# Fitting a minibinder to a Haloarcula tRNA deaminase

How does a small protein grip a surface where charged side chains, exposed backbone and greasy patches lie side by side? Covering a nonpolar group is generally favorable, but burying a polar one costs it its water, and a well-placed partner must repay that cost. This is the problem posed by a site of helices and loops on the tRNA(adenine(34)) deaminase from Haloarcula.

Target sequence: MPMSEFDEFDHETHIQRAFELARTAVDRGDRPFGSVLVRDNEVVMEASNRVLTESDVRRHPELQLAHRAMQEFDPDERAETVMYTSTEPCPMCAGGLRYAGLGRVVYSVGSDEMGEFSGHEESVRSGEILAGITDVAGPICHEEGLAIHEDFDW

Starting binder, 78 residues: HNYITKDEAEEVARDYLRDNGYDPDALVFLQYMEDPYRDMSVWLAFVNFKRGRLKFTLKIVIDLDGNVLEALEYPAHV

In silico complex, binder last:
Amino acid sequence: MPMSEFDEFDHETHIQRAFELARTAVDRGDRPFGSVLVRDNEVVMEASNRVLTESDVRRHPELQLAHRAMQEFDPDERAETVMYTSTEPCPMCAGGLRYAGLGRVVYSVGSDEMGEFSGHEESVRSGEILAGITDVAGPICHEEGLAIHEDFDW
Amino acid sequence: HNYITKDEAEEVARDYLRDNGYDPDALVFLQYMEDPYRDMSVWLAFVNFKRGRLKFTLKIVIDLDGNVLEALEYPAHV
């Protein structure tokens, strides 16, 4: 799929689904992170953070989806897939995404903004890790995405 | 014996916090749930705290008899 076809996807609709998933994680007792995979402008997979409730640091939504995409989609399908995620992938998740070969990752809140909430300043950006593999774009719907973290009891 | 109530589970969590150097008033989450990891019902408690500038969450898992099964710290950025 040409990269320009991704520009025609309904970005706000998909990122808002990621926000809903982030809120679902909070209701379960997890931290507020959600992600979706989209192909041909349709959501084909979704995940929310499960790190605390499952006691597993690997259970970020981005890494869950990268893993599942590698199991369920062939390389051409993955290259035609866009991830929409409430927060930019951390270095762990970007590392996993490097093997998934998605066409694009679109985020709302940058990982460099999370230090205000977590106390940890992230200096390694996902675009650096994914360079040459997956296009990284953002922020989109930034005020709504940031509000999720502002409303959460960090 | 009857299984512990929510209030009793909260007391267990607060006692654990007090006994282990955490602030018992920092309890932010307490919920009955099925623990898929252990395939059993538990009380799940979370407490947020700081160590220096870094924020953490303590996860406490309490069984229905009031025993603490797990208490693990997770940095907020994990």

Every structure and binding outcome here comes from computed models, not from measurement. Each mutant is built from, and compared with, the best design so far, called the template. Substitutions always refer to the binder.

## Strand 1 and the target's D27 to G29

Q: Binder Q31, on strand 1, only grazes target D27 and R28. Should the Q31F mutant bind worse than the template?

A: Yes, it is predicted to bind far worse. The model finds no reliable placement for this mutant, so there are no new contacts to explain the loss. The template stays.

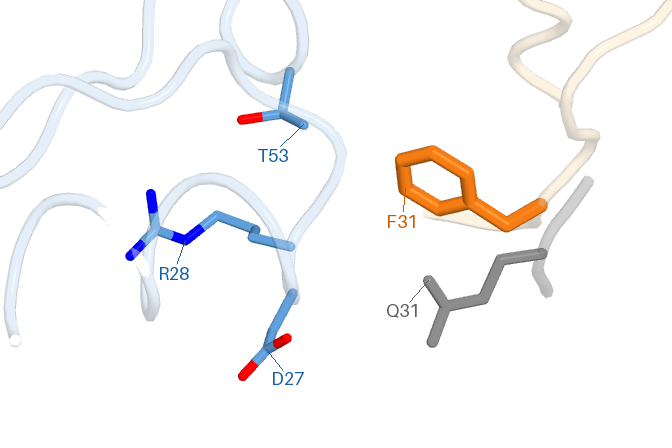
Q31F beside target D27, R28 and T53, with the old side chain gray, the new one orange and target residues blue. Only one of the repeated predictions is pictured each time, with dashes for its possible hydrogen bonds; a bond that most other predictions lack is treated as absent in the text.

Q: Binder F29, on strand 1, rests against target R28 and G29, while binder L54, on strand 3, meets target H120. Is binding gained or reduced with F29Y and L54S together?

A: Predicted binding is reduced, and the binder's placement is uncertain. The added hydroxyl or the loss of leucine's nonpolar bulk could be responsible, but the pair cannot tell us which. Neither is kept.

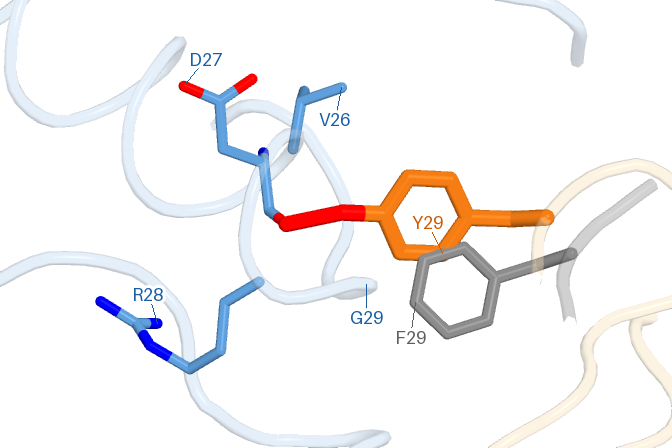
F29Y with target V26, D27, R28 and G29.

## Aromatic rings on strands 4 and 1

Q: Binder Y74, on strand 4, lies against target L52 and hydrogen-bonds to target S55, while its backbone bonds to target R31. If Y74F is made, does binding suffer?

A: No, predicted binding improves, and this mutant becomes the template. F74 keeps the backbone bond and lies against both L52 and S55. Elsewhere, binder Y37 gains a hydrogen bond to the backbone of target E54. The tyrosine hydroxyl may cost more to strip of water than its bond repays.

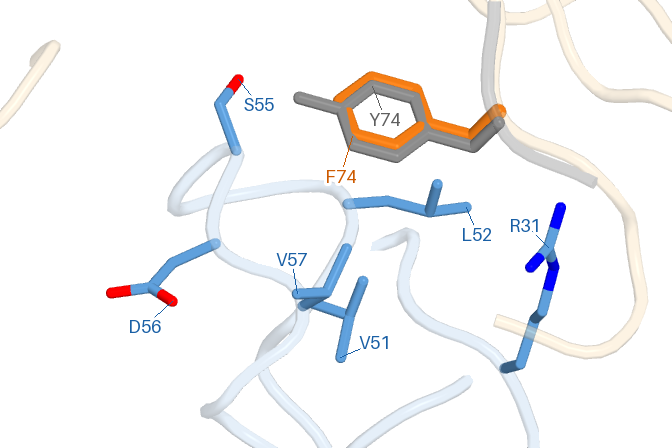
Y74F among target R31, V51, L52, S55, D56 and V57.

Q: In this template, binder Q31 hydrogen-bonds to the backbone of target D27. Does Q31F raise binding here?

A: It doesn't; it lowers predicted binding sharply and is set aside. F31 settles on target R28 and G29, and binder F29 loses its hold on those same residues. Binder Y37 shifts its bond from the backbone to the side chain of target E54, and binder F74 reaches target V51. The neighboring rings at 29 and 31 plausibly compete for one small patch.

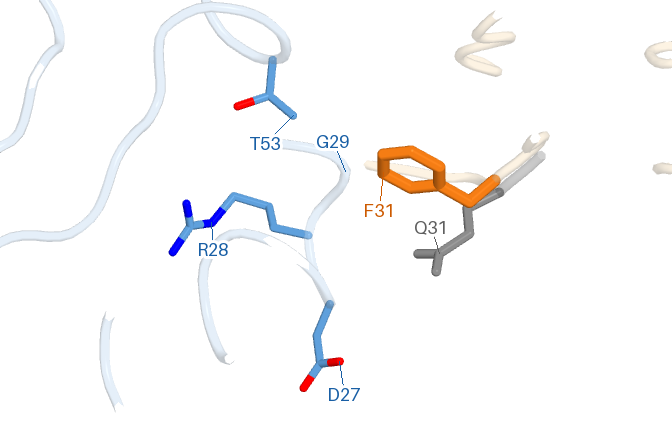
Q31F with target D27, R28, G29 and T53.

## The lysines of strand 3

Q: Binder K55 sits against target S118, and their backbones share a hydrogen bond. In choosing what to keep, should we expect K55F to bind worse than the template?

A: Yes, far worse by prediction, so K55 stays. No dependable complex emerges. One possibility is that a rigid ring cannot fit where flexible lysine lets the backbones meet.

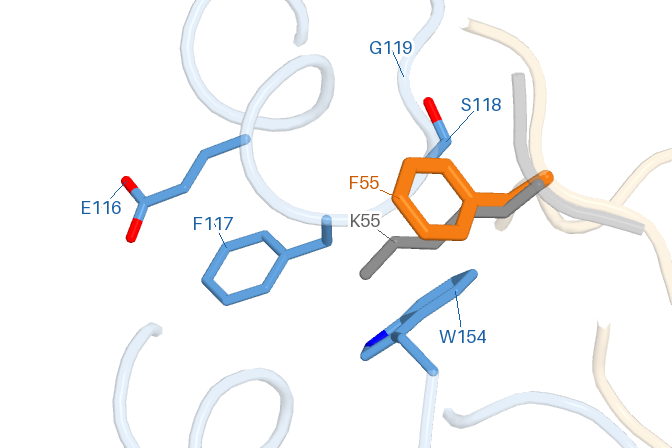
K55F laid onto the template's pose, with target E116, F117, S118, G119 and W154.

Q: Binder K59 hydrogen-bonds to target S55 and the backbone of target L52 and T53, and also leans on L52. Is binding gained or reduced with K59Y?

A: It is greatly reduced in the model, which cannot place the mutant with confidence. Lysine's ammonium group can donate hydrogen bonds to several oxygens at once, an arrangement that tyrosine probably cannot reproduce. K59 is retained.

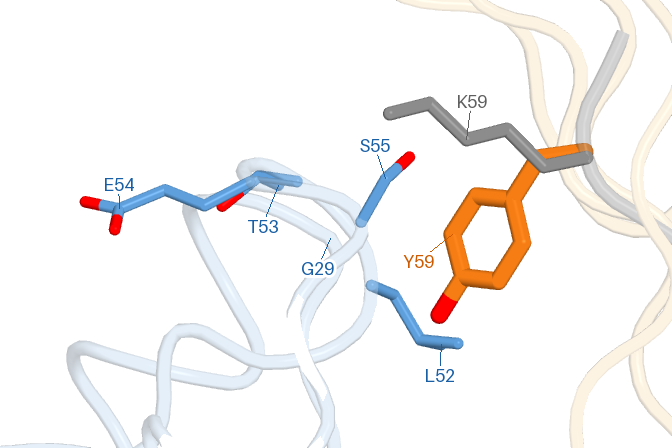
K59Y laid onto the template's pose, with target G29, L52, T53, E54 and S55.

## Where strand 4 meets the tail

Q: Binder P75, at the end of strand 4, hydrogen-bonds through its backbone to target R31. Would binding suffer with P75S?

A: Yes, binding is predicted to suffer, and proline stays. S75 makes the same bond, so the contacts do not explain the result. Proline's restricted backbone may help hold this segment in shape.

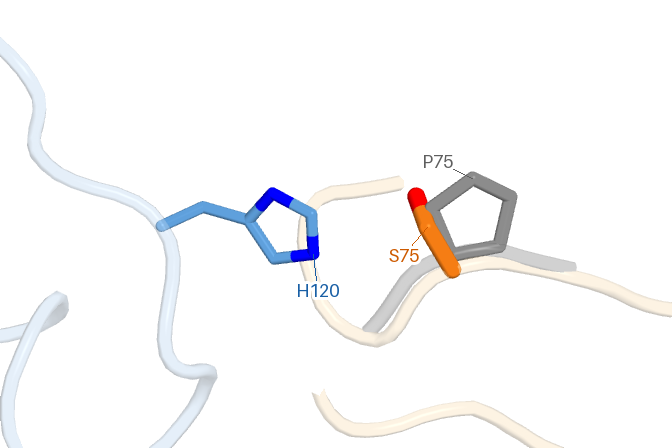
P75S shown with target H120.

Q: Binder R53, in a loop, hydrogen-bonds to the backbone of target G119. Binder A76, in the tail, nestles against target S118 and W154, with its backbone bonded to target R31. Do R53Q and A76Q together raise binding?

A: They don't; computed binding falls, and both are dropped. Q53 only brushes G119, while Q76 keeps alanine's contacts and also presses on R31. Binder Y37 loses its bond to target E54, and binder T57 comes off target L52. Either substitution could be at fault.

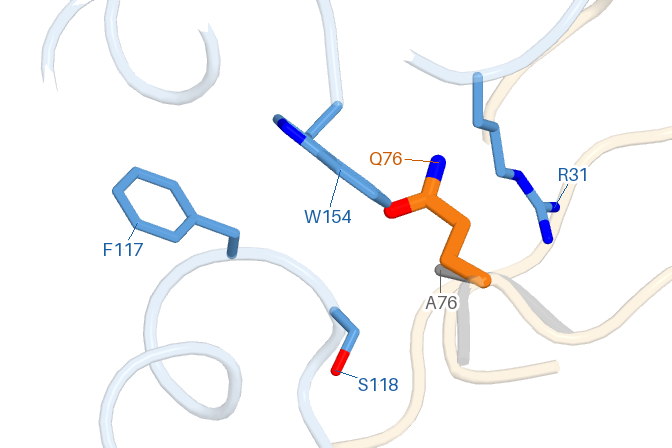
A76Q, from the paired mutant, with target R31, F117, S118 and W154.

Q: The template still has binder A76 next to target R31, S118 and W154. Should A76Q alone bind worse?

A: Yes, it is predicted to bind worse, so alanine stays. Q76 again presses on R31, and the bond from binder Y37 to target E54 again disappears. A76Q is thus enough to do harm, perhaps by crowding a space suited to a methyl group. The effect of R53Q remains unknown.

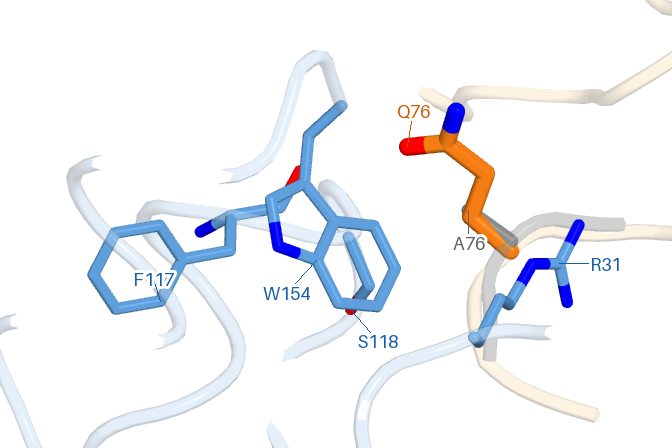
A76Q alone, with target R31, F117, S118 and W154.

## Around target L52 and S55

Q: Binder F46, on strand 2, contacts target G29 and L52. Is binding gained or reduced with F46L?

A: Gained, according to the prediction, and L46 joins F74 in the template. Leucine touches the same residues. Binder M33 now meets target T53 and binder F74 meets target V51, although binder Y37 loses its bond to target E54 and binder T57 leaves target L52. A smaller nonpolar side chain may let its neighbors settle more comfortably.

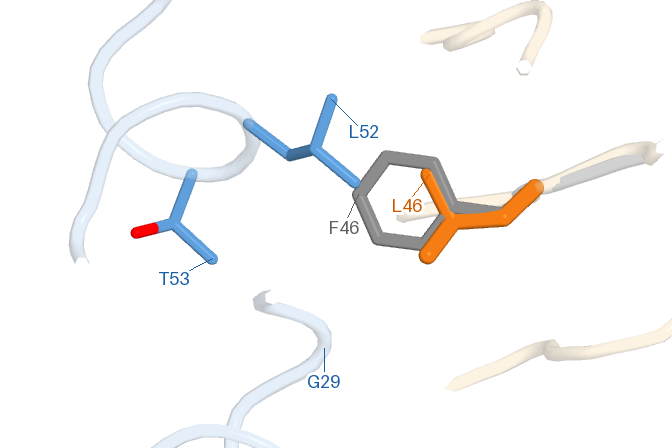
F46L with target G29, L52 and T53.

Q: Binder E70, on strand 4, hydrogen-bonds to target S55. If E70R is made, does binding suffer?

A: Yes, modelled binding suffers badly, and E70 stays. R70 finds no lasting partner on the target, though binder T57 regains target L52. Glutamate can accept a hydrogen bond from serine, whereas arginine's side chain is a donor. Its positive charge might also repel binder K59, which bonds to the same serine.

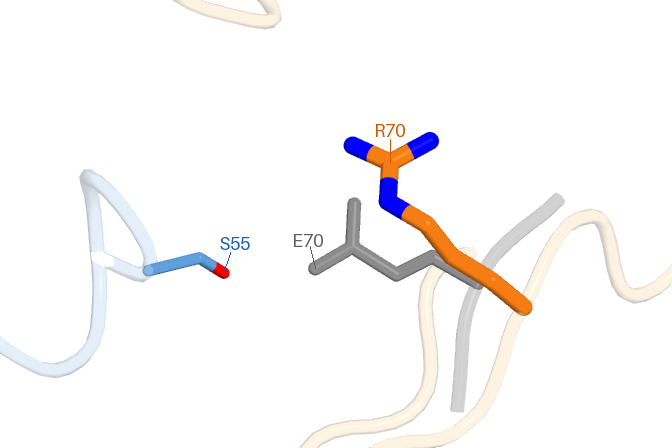
E70R shown with target S55.

## The tail and the edges of the interface

Q: Binder F29 covers target R28 and G29, and binder H77, in the tail, lies against target H120. Do F29R and H77I together raise binding?

A: They don't; they lower predicted binding, and the template stands. R29 hydrogen-bonds to the backbone of target V26 and D27, and I77 still meets H120. Binder Q31 bonds to the backbone of target R28, and binder T57 touches target L52. However, binder A76 and V78 lose their backbone bonds to target R31, and V78 moves from target V57 to M114. The shifted tail may outweigh the gains, though neither substitution can be singled out.

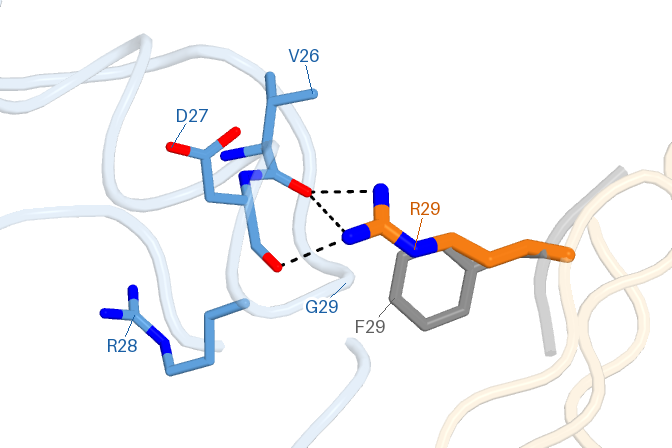
F29R with target V26, D27, R28 and G29.

Q: Binder K55 rests on target S118 and bonds to the backbone of target F117 and S118. Binder V78, at the tail's tip, touches target V57 and bonds through its backbone to target R31. Should a mutant with K55I and V78I bind worse than the template?

A: Yes, it is expected to bind far worse, and neither is kept. I55 preserves the S118 contacts but lacks the bond to F117. I78 stays on V57, but its backbone bonds to target H60 instead of R31. Binder L54 and T57 gain contact with target G119 and L52, respectively. The K55F result casts suspicion on losing the lysine, but V78I may contribute.

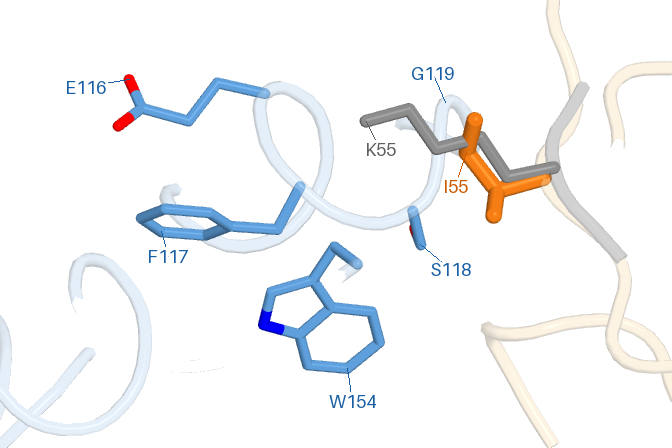
K55I with target E116, F117, S118, G119 and W154.

Q: Binder F29 lies on target R28 and G29, while binder Q31 just skims target D27. Is binding gained or reduced with F29R and Q31F together?

A: Predicted binding is gained, and both enter the template. F31 spreads over target D27, R28 and G29, while R29 only grazes target F152. Binder Y37 bonds to the backbone of target E54 again, and binder T57 returns to target L52.

Q31F fares very poorly beside F29, so the likely reading is that this patch has room for one ring, and removing the first admits the second. The template has also acquired L46 since those mutants, which may play a part.

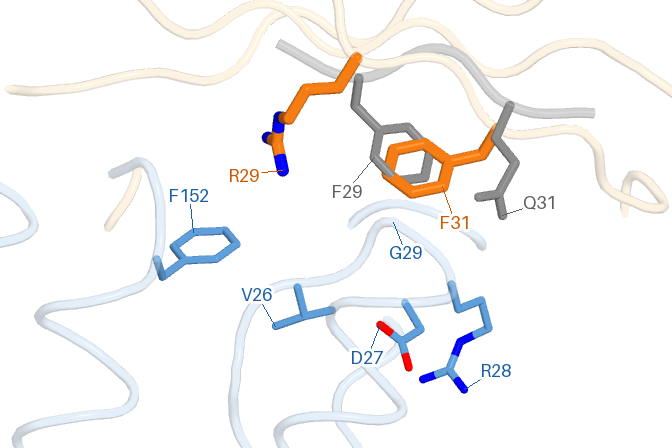
Q31F and F29R with target V26, D27, R28, G29 and F152.

## The target loop at G119 and H120

Q: Binder H77 still rests against target H120. Would binding suffer with H77I alone?

A: Yes, computed binding suffers, so histidine stays. I77 also touches H120, leaving no obvious explanation in the contacts. A flat, polar ring may suit the target's histidine better than a branched hydrocarbon does.

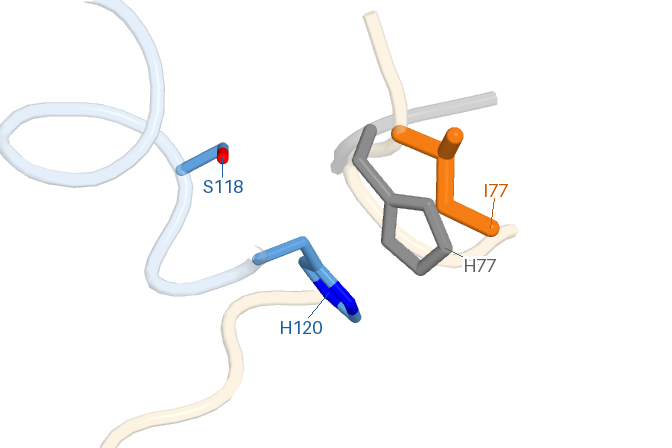
H77I with target S118 and H120.

Q: At that same contact between binder H77 and target H120, does H77P raise binding?

A: It doesn't; predicted binding drops steeply, and the template is unchanged. P77 touches target S118 and H120, and binder K55 gains a backbone hydrogen bond to H120, so the contacts alone would mislead us. Proline removes both the imidazole and the backbone NH, and may force an awkward shape on the tail.

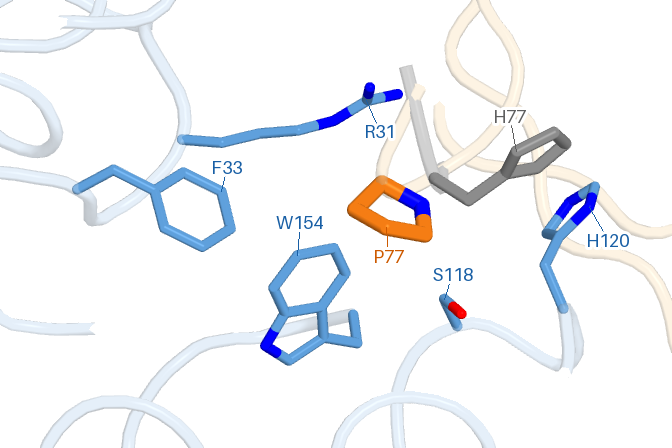
H77P with target R31, F33, S118, H120 and W154.

Q: Binder R29 hardly reaches target F152, while binder R53 hydrogen-bonds to the backbone of target G119. Should we expect R29E with R53S to bind worse than the template?

A: Yes, the prediction is worse, and both arginines stay. E29 has no consistent target contact, S53 only skims G119, and binder T57 slips off target L52. Serine may be too short to make arginine's bond, and glutamate may be unwelcome on an acidic target, but these effects are not separated.

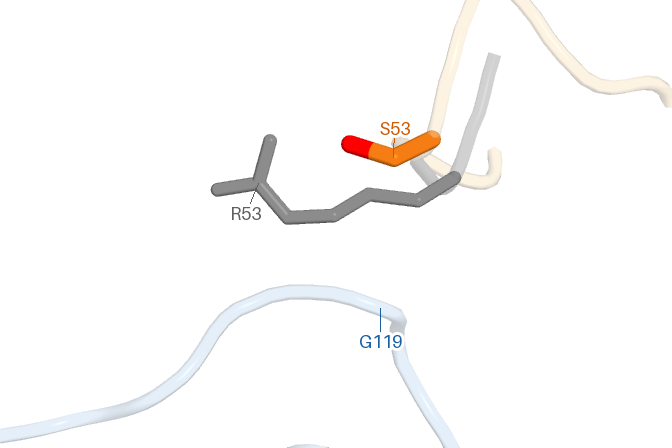
R53S shown with target G119.

## The whole interface

The best design carries F29R, Q31F, F46L and Y74F. It is predicted to bind far better than the start, and its interface is modelled with confidence.

Its sequence: HNYITKDEAEEVARDYLRDNGYDPDALVRLFYMEDPYRDMSVWLALVNFKRGRLKFTLKIVIDLDGNVLEALEFPAHV

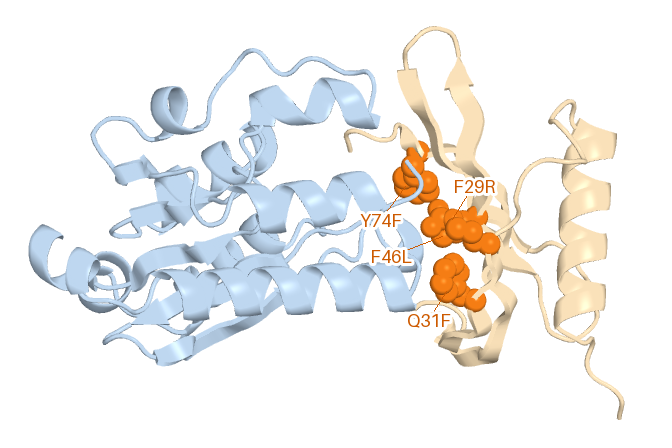
The whole final complex, with the target pale blue, the binder pale orange and the side chains that differ from the start as orange spheres.

The predictions favor nonpolar side chains of the appropriate size near target G29 and L52. That means leucine at binder position 46, phenylalanine at 74 against target V51, L52 and S55, and a single ring over target D27 to G29, best supplied here by binder F31 paired with R29.

They also favor keeping the polar network. Binder K59 donates hydrogen bonds to the target's backbone and shares target S55 with binder E70. Binder K55 pairs backbones with target S118, while binder T57 and the backbone of positions 74 to 76 engage target R31. Toward its tail, the binder does best with rigid P75, small A76, and H77 against target H120.

The models disfavor phenylalanines at both binder positions 29 and 31, aromatic replacements for K55 or K59, arginine at 70, serine at 75, glutamine at 76, and isoleucine or proline at 77. Several mutants add contacts and still lose predicted binding, so a side chain's fit with its neighbors appears to matter more than how much of the target it touches.